# An antibody Fv against a RelE/StbE family toxin

The starting design was an antibody Fv set against a helical surface of an addiction module toxin of the RelE/StbE family, from Desulfovibrio. All structures and outcomes described here are computational predictions, and none was checked by experiment.

Target sequence: MNLIWSPQSLEDRKQIYAFIFEHDNQAADALDDLFDNQANRLLTFSEMGKPGRIKGTRELVVHKHYLLVYTCSPGAIRVVTVLHTSRQYPA

Starting design: VH: EVQLQQSGPELVKPGASVKISCKASGYTFYRDVIHWVKQSHGKSLEWVGYTIPKYDLTGYNQKFKSKATLTLDNSSRTAYMELRSLTSEDSAVYYCVRFVQGPDYNYADYWGQGTTLTVSS VL: DIKMTQSPSSMYASLGERVTITCKASQGISNKVSWFQQKPGKSPKTLIYRASNLFDGVPSRFSGSGSGQDYSLTISSLEYEDMGIYYCLQNLQLPYTFGAGTKLELK

Modelled complex:
């Protein structure tokens, strides 16, 4: 079982990290580590997220203001995007 | 022992550019952030910006955004600050400063020796 | 931007005297304050981080205190080597900002 971060999800993490870092360096690191830790749990508990707004996806709330959008396939969990909960999705 | 070794003093003409380096060595590395500080006339200290290796990020004090370009070479653990369109107002001592951060702390632990920049016609 | 108002701007003190330097932030900074010492011709050196934590190798006569907006650096018994300029820095949020400095001179 492999965990895959899509290019979009990595760019999302970069943007979130940069935004938080300007206000709280420690919070930025802690949140980014939390994204990794929670995504790795999906390798064991692939259905712990809720059915997602887009068919074929699931959504895992990992922080008060952030969630992971992911897909499950044989042998792989793919994180498609990382969203702020107040952000419009799909755009 | 932790050291931040800066490039030597610069004497330059108005309108030129200069690139100051800051090489980090002798430390247990993780989540290091290199900040840059300008000291004018041996007294006022101003924060310029930072570079970090995570996601290849830079950030600037808005005051310096049009003046400075901060870069990082992760392989050599060297941070750079380029200052452009130099005027006499840019004459100062420039420091790189390492910040160490973790769950409950973020603090400057080591300062470079400083690089004196003199802009004169 | 968070303004750090440092006082006094300069002071004279005798050897052995207790010295206190203050910084007031324009808003609460949650102890995210550091203190530095700079001697003539040298780079600053860290004394205190996170308001009250003594940096490794700094003499125990240095201490930091405060909370909210109000912070202090204290030298319990002034020594000759303590002459120089002292700065506070807030590192709660960007842009990080320094106090204007306090020049400490021997009486």
């Amino acid at each position: 079982m492999n965990l895959i971060w899509s290019p979009q999800s990595l760019e999302d993490r970069k943007q979130i990290y940069a935004f938080i870092f300007e206000h709280d360096n420690q919070a930025a690191d802690a949140l980014d580590d939390l994204f990794d830790n929670q995504a790795n749990r999906l390798l064991t508990f692939s259905e712990m997220g809720k059915p997602g707004r887009i068919k074929g996806t699931r959504e895992l709330v990992v922080h008060k203001h952030y969630l992971l959008v992911y897909t499950c396939s044989p042998g792989a969990i793919r994180v498609v995007t990382v969203l702020h909960t107040s952000r419009q999705y799909p755009a | 022992e932790v050291q931040l070794q800066q490039s030597g003093p610069e004497l330059v003409k108005p309108g030129a550019s200069v690139k100051i380096s800051c090489k980090a060595s002798g430390y247990t590395f993780y989540r290091d952030v290199i900040h840059w500080v300008k000291q004018s006339h041996g007294k006022s200290l101003e924060w310029v910006g930072y570079t970090i290796p995570k996601y290849d990020l830079t950030g600037y004090n808005q005051k310096f955004k049009s003046k400075a370009t901060l870069t990082l070479d992760n392989s050599s653990r060297t941070a750079y600050m380029e200052l452009r369109s130099l005027t006499s107002e840019d004459s100062a001592v420039y420091y790189c400063v390492r910040f160490v951060q973790g769950p409950d702390y973020n603090y400057a632990d080591y300062w470079g020796q400083g690089t004196t920049l003199t802009v004169s016609s | 931007d968070i303004k750090m108002t440092q006082s006094p701007s300069s002071m004279y003190a005798s050897l052995g005297e207790r010295v206190t330097i203050t910084c007031k932030a324009s808003q609460g900074i949650s102890n995210k304050v550091s203190w530095f010492q700079q001697k003539p011709g040298k780079s600053p050196k860290t004394l205190i981080y996170r308001a009250s934590n003594l940096f490794d190798g700094v003499p125990s006569r240095f201490s930091g205190s405060g909370s909210g907006q109000d912070y202090s650096l204290t030298i319990s018994s002034l020594e000759y080597e303590d002459m120089g300029i002292y700065y506070c820095l807030q590192n709660l949020q960007l842009p990080y900002t320094f106090g204007a400095g306090t020049k400490l001179e021997l009486k």

Numbering is sequential along each chain and follows no antibody scheme. Binder residues are marked VH or VL, and unmarked residues belong to the target.

CDR-H2 lay across Lys14, Tyr17, Ala18 and Phe21, with VL Leu94 meeting Phe21 and Glu22. CDR-H3, VL Lys32 and VL Tyr96 supplied hydrogen bonds around Asn25 and Gln26, while VH Arg31 and VH Lys54 formed salt bridges with Asp33 and Asp32, respectively. Each candidate was built on, and compared with, the best design so far, called the template.

## The acidic patch and the edges of the site

The first candidate had arginine in place of VH Lys54, which touched Tyr17 and paired with Asp32, and alanine in place of VH Gly102, whose backbone hydrogen-bonded to Gln26. Predicted binding was essentially unchanged, and the template stayed. Arginine kept the salt bridge without the Tyr17 contact, and alanine only grazed Gln26. Either positive side chain seemed able to serve Asp32.

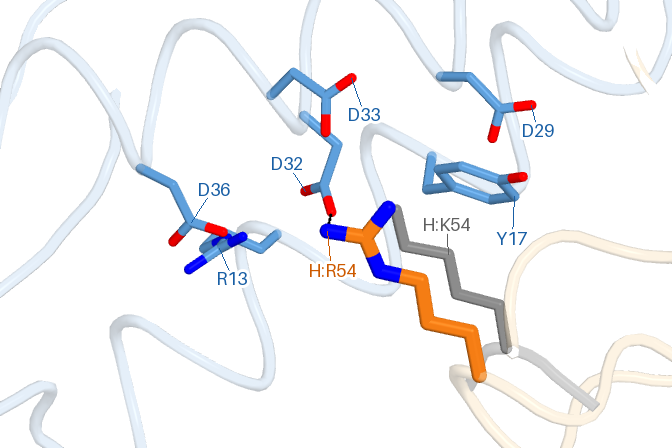
Arginine (new, orange) in place of VH Lys54 (old, gray), with target residues in blue, including Tyr17, Asp32 and Asp33. Dashes in these pictures mark polar contacts in a single prediction; the text goes by what most predictions agree on, which may be fewer bonds.

Next came glycine in place of VL Gln93, which had brushed Glu22 and His23. This was expected to leave affinity about level, and it was not kept. Glycine made no lasting contact, suggesting that the glutamine had contributed little.

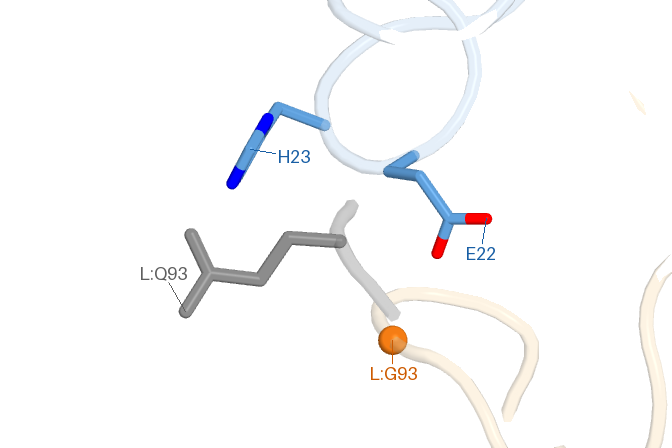
Glycine in place of VL Gln93, near Glu22 and His23.

## CDR-H2 against the helical face

Another candidate put serine in place of VH Tyr50, whose ring rested on Phe21. It was predicted to bind more weakly and was set aside. The complex could not be modelled with confidence, but a side chain as small as serine would plausibly leave Phe21 poorly covered.

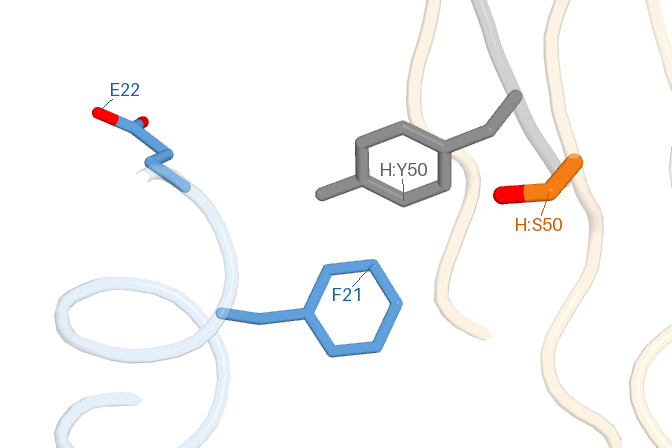
Serine in place of VH Tyr50, beside Phe21 and Glu22.

Proline was then tried in place of VH Tyr55, which hydrogen-bonded to Arg13 and Asp32 and lay against Lys14, Tyr17 and Asp32. The substitution was predicted to impair binding severely and was dropped. No reliable binding geometry emerged. Proline has neither the reach nor the hydroxyl of tyrosine, so it probably could not replace those contacts.

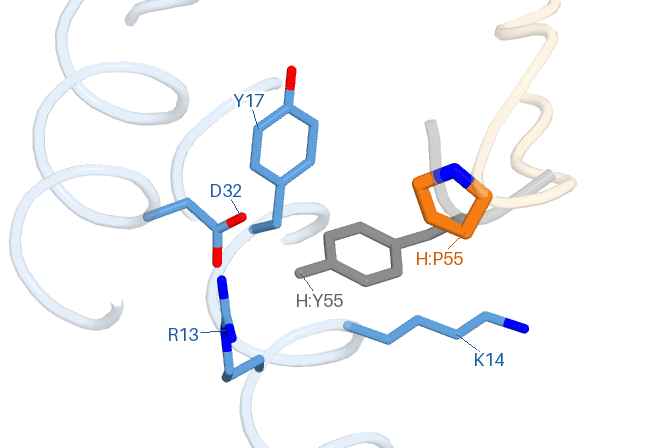
Proline in place of VH Tyr55, overlaid on the earlier design's pose, with Arg13, Lys14, Tyr17 and Asp32.

The following candidate used glutamate in place of the same VH Tyr55, between the basic Arg13 and Lys14 and the acidic Asp32. A large loss of affinity was expected here too, so tyrosine remained. The placement of the Fv was again uncertain. Two such different replacements faring alike pointed to the missing phenolic ring as the common cause.

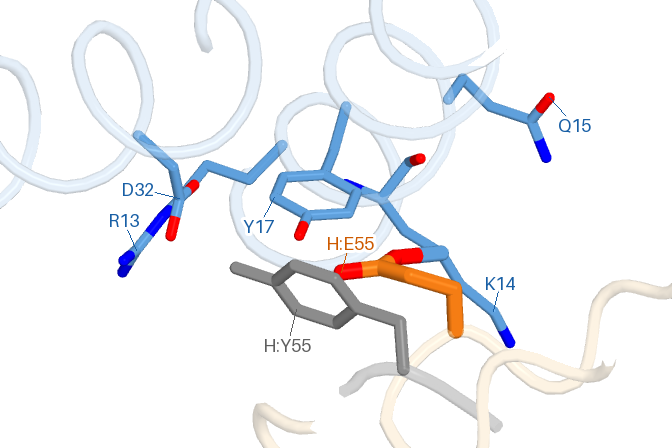
Glutamate in place of VH Tyr55, among Arg13, Lys14, Tyr17 and Asp32.

## The VL loops and CDR-H3

Tyrosine was introduced in place of VL Leu92, which only skimmed His23. It was predicted to boost binding, and this candidate became the template. The tyrosine itself was just as peripheral. Elsewhere, VH Pro103 settled against Asp29 and Ala30, VH Val33 left Phe21, and VH Gly102 and VH Tyr105 lost their backbone hydrogen bonds to Gln26. The benefit may have come indirectly, through a reseating of CDR-H3.

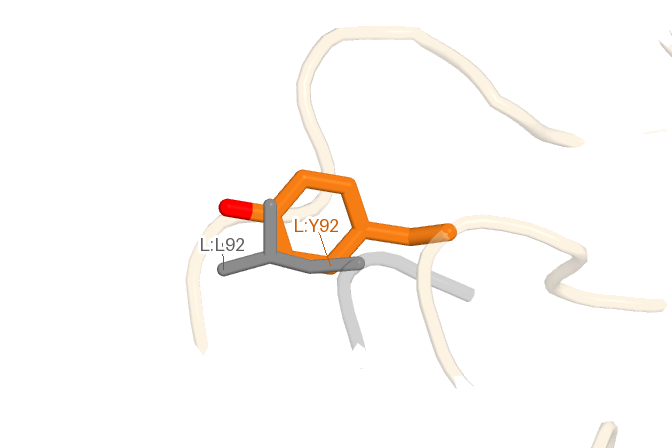
Tyrosine in place of VL Leu92, with no target residue near enough to be drawn.

The next candidate combined leucine in place of VH Tyr105, now only grazing Gln26, with phenylalanine in place of VL Leu94, which lay against Phe21 and Glu22. It was predicted to bind more tightly, and both substitutions entered the template. VH Leu105 stayed marginal, VL Phe94 packed against Phe21, and VH Tyr55 gained a backbone hydrogen bond to Lys14. Contact between aromatic rings was a plausible reason, although neither substitution was tried alone.

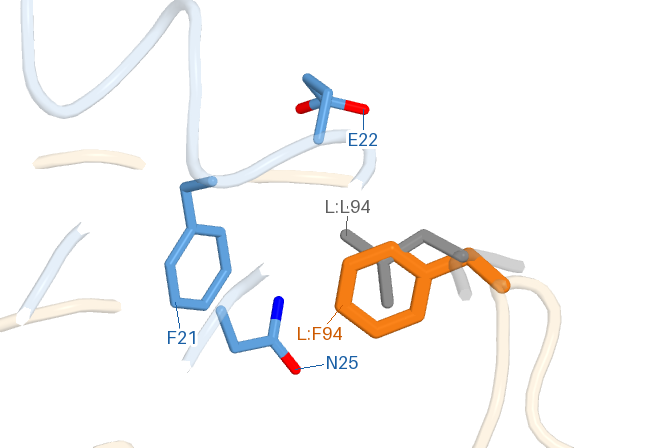
Phenylalanine in place of VL Leu94, with Phe21, Glu22 and Asn25.

Isoleucine was placed instead of VH Val100, which had no persistent contact with the target. Predicted affinity held steady, and valine was retained. Isoleucine made no steady contact either, so its extra carbon apparently added nothing to the interface.

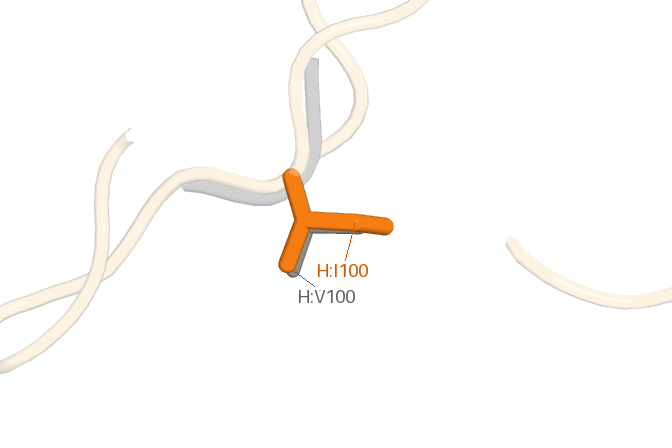
Isoleucine in place of VH Val100, with no target residue within drawing range.

Tyrosine in place of VL Lys32 altered a hydrogen-bond partner of Gln26. This was predicted to diminish binding and was not adopted. The tyrosine kept a hydrogen bond and also leaned on Gln26, but VH Gln101 lost its contacts with Phe21 and Asp29, and VH Leu57 lost Tyr17. The bulkier ring may have nudged the Fv away from better contacts.

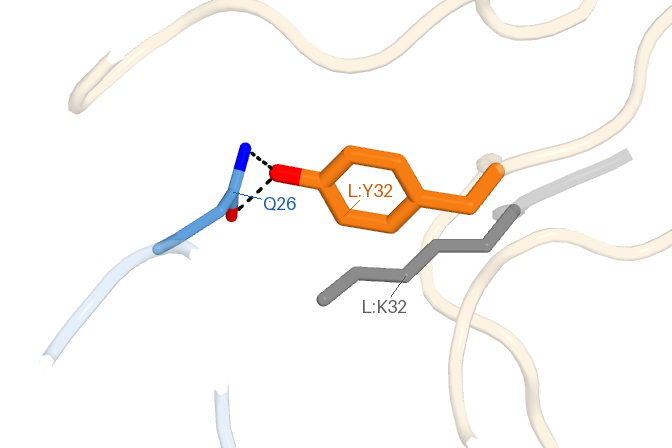
Tyrosine in place of VL Lys32, next to Gln26.

A further candidate had asparagine in place of VH Asp104, at the fringe of Gln26, and leucine in place of VL Phe94, which sat on Phe21. The pair was expected to reduce affinity, leaving the template unchanged. Asparagine remained at the fringe and leucine still reached Phe21, but the backbone bond from VH Tyr55 to Lys14 and the contact of VH Leu57 with Tyr17 disappeared. That backbone bond had arrived with VL Phe94, hinting that the ring mattered, though a role for the asparagine could not be excluded.

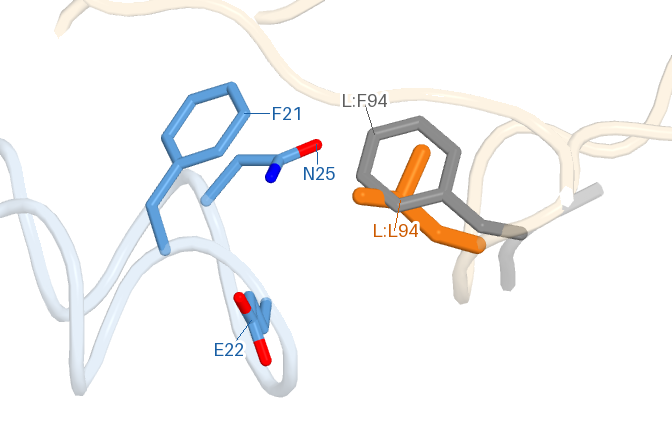
Leucine in place of VL Phe94, with Phe21, Glu22 and Asn25.

## The VH loops

In CDR-H2, lysine went in place of VH Tyr55, which touched Arg13, Lys14, Tyr17 and Asp32, together with alanine in place of VH Leu57, which covered Lys14, Tyr17 and Ala18. This candidate was predicted to bind far more weakly and was discarded. It gave no trustworthy pose. Losing the tyrosine could have been enough, judging by the earlier replacements, so the cost of shortening the leucine remained unknown.

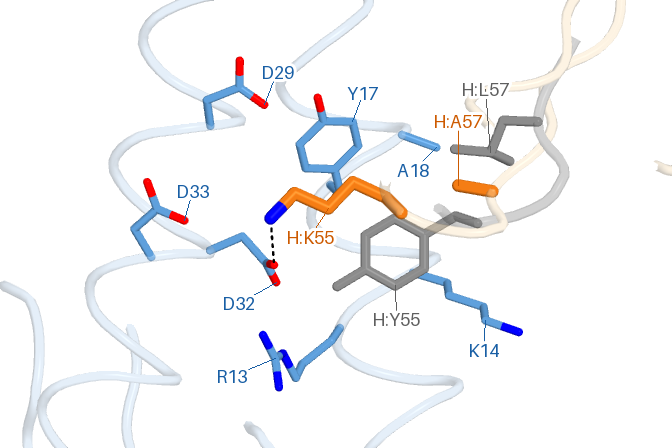
Lysine in place of VH Tyr55 and alanine in place of VH Leu57, facing Arg13, Lys14, Tyr17, Ala18 and Asp32.

Threonine was tried in place of VH Asp104, which made only glancing contact with Gln26. Binding was predicted to be much the same, and aspartate stayed. Threonine was equally marginal, suggesting that the negative charge was dispensable and that the earlier paired loss owed more to VL position 94.

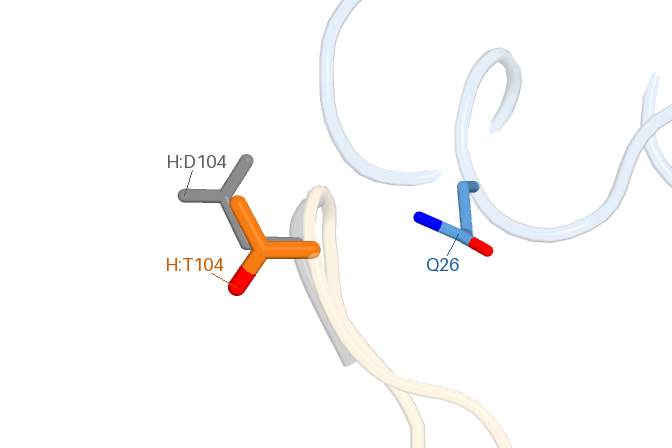
Threonine in place of VH Asp104, near Gln26.

Then came tyrosine in place of VH Pro103, which fitted against Asp29 and Ala30 and hydrogen-bonded to Gln26 through its backbone. It was predicted to impair binding and was passed over. Tyrosine hardly reached Gln26. Although VH Val33 regained Phe21 and VH Asn106 packed against Asn25, hydrogen bonds from VH Gly102 to Asp29 and from VL Lys32 to Gln26 were lost, as was the contact of VH Leu57 with Tyr17. The compact, rigid proline probably helped the loop fit the helix.

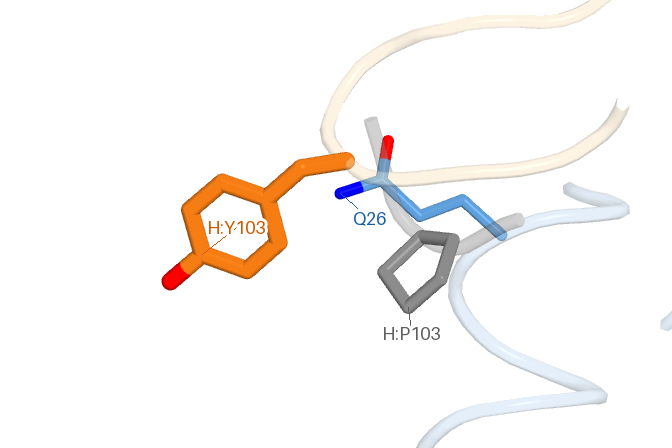
Tyrosine in place of VH Pro103, near Gln26, with the old binder overlaid on the new pose.

## Around Phe21

Threonine in place of VL Phe94 changed a side chain that lay against Phe21. It was expected to reduce affinity, so phenylalanine was kept. Threonine touched Glu22 instead. VH Lys54 picked up Tyr17, but hydrogen bonds from VH Tyr55 to Lys14, VH Gln101 to Asp29 and VH Pro103 to Gln26 were lost. A large ring here seemed to steady the wider interface.

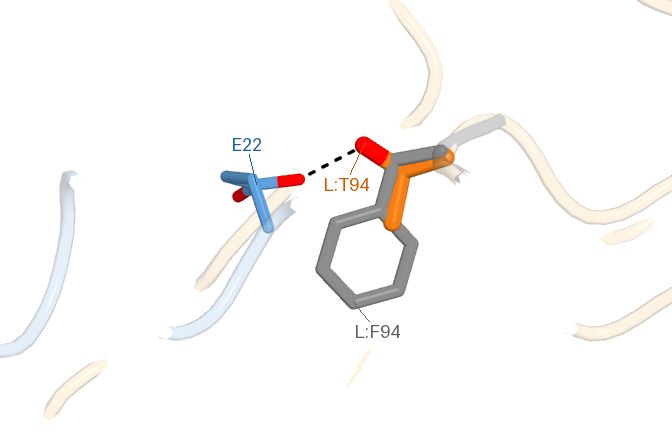
Threonine in place of VL Phe94, beside Glu22, with the old binder superposed on the new pose.

Threonine was also tried in place of VH Val33, which by then had no stable target contact. This was predicted to improve binding, and the candidate became the template. Threonine only brushed Phe21, while VH Arg31 gained packing and a salt bridge with Asp29, and VH Asn106 packed against Asn25. The similarly sized but more polar residue may have adjusted CDR-H1; its own contacts did not explain the gain.

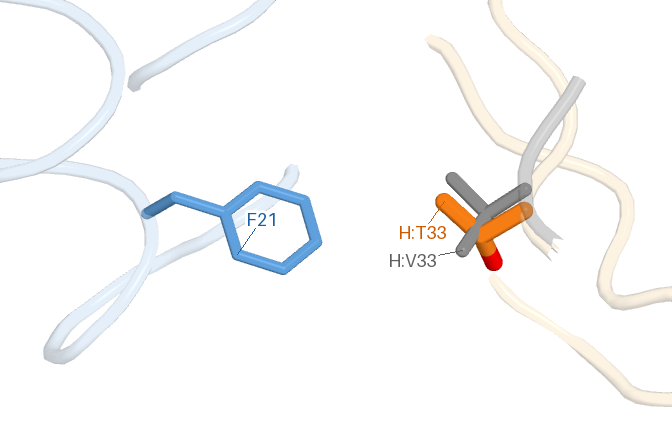
Threonine in place of VH Val33, near Phe21.

## What the target wants from a binder

That last template was the best design overall, carrying VH Thr33, VH Leu105, VL Tyr92 and VL Phe94. Its interface was modelled with confidence, and it was predicted to bind far more tightly than the starting design.

Final design: VH: EVQLQQSGPELVKPGASVKISCKASGYTFYRDTIHWVKQSHGKSLEWVGYTIPKYDLTGYNQKFKSKATLTLDNSSRTAYMELRSLTSEDSAVYYCVRFVQGPDLNYADYWGQGTTLTVSS VL: DIKMTQSPSSMYASLGERVTITCKASQGISNKVSWFQQKPGKSPKTLIYRASNLFDGVPSRFSGSGSGQDYSLTISSLEYEDMGIYYCLQNYQFPYTFGAGTKLELK

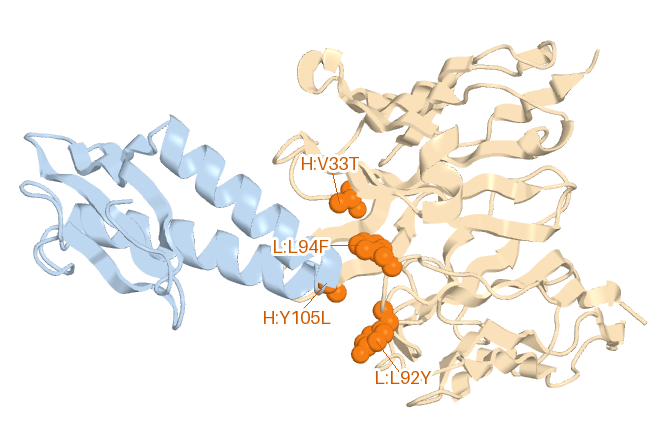
The final complex, with the target pale blue, the binder pale orange and side chains that differ from the start as orange spheres.

The predictions favored tyrosine at VH 55, combining packing and hydrogen bonds among Arg13, Lys14, Tyr17 and Asp32, with hydrophobic VH Ile52 and VH Leu57 alongside. Around Phe21 they favored aromatic rings at VH 50 and VL 94. The acidic patch of Asp29, Asp32 and Asp33 was met by positive side chains at VH 31 and VH 54, where lysine and arginine appeared interchangeable at the latter. VH Pro103 suited Asp29 and Ala30, while polar VH Gln101, VH Asn106, VL Lys32 and VL Tyr96 served Asn25, Gln26 and Asp29.

Tyrosine at VL 92 and threonine at VH 33 were favored despite little direct contact, and VL 93, VH 100 and VH 104 tolerated the single substitutions tried. The predictions argued against giving up VH Tyr55, shrinking the rings around Phe21, or putting a bulky tyrosine at VH 103 or VL 32.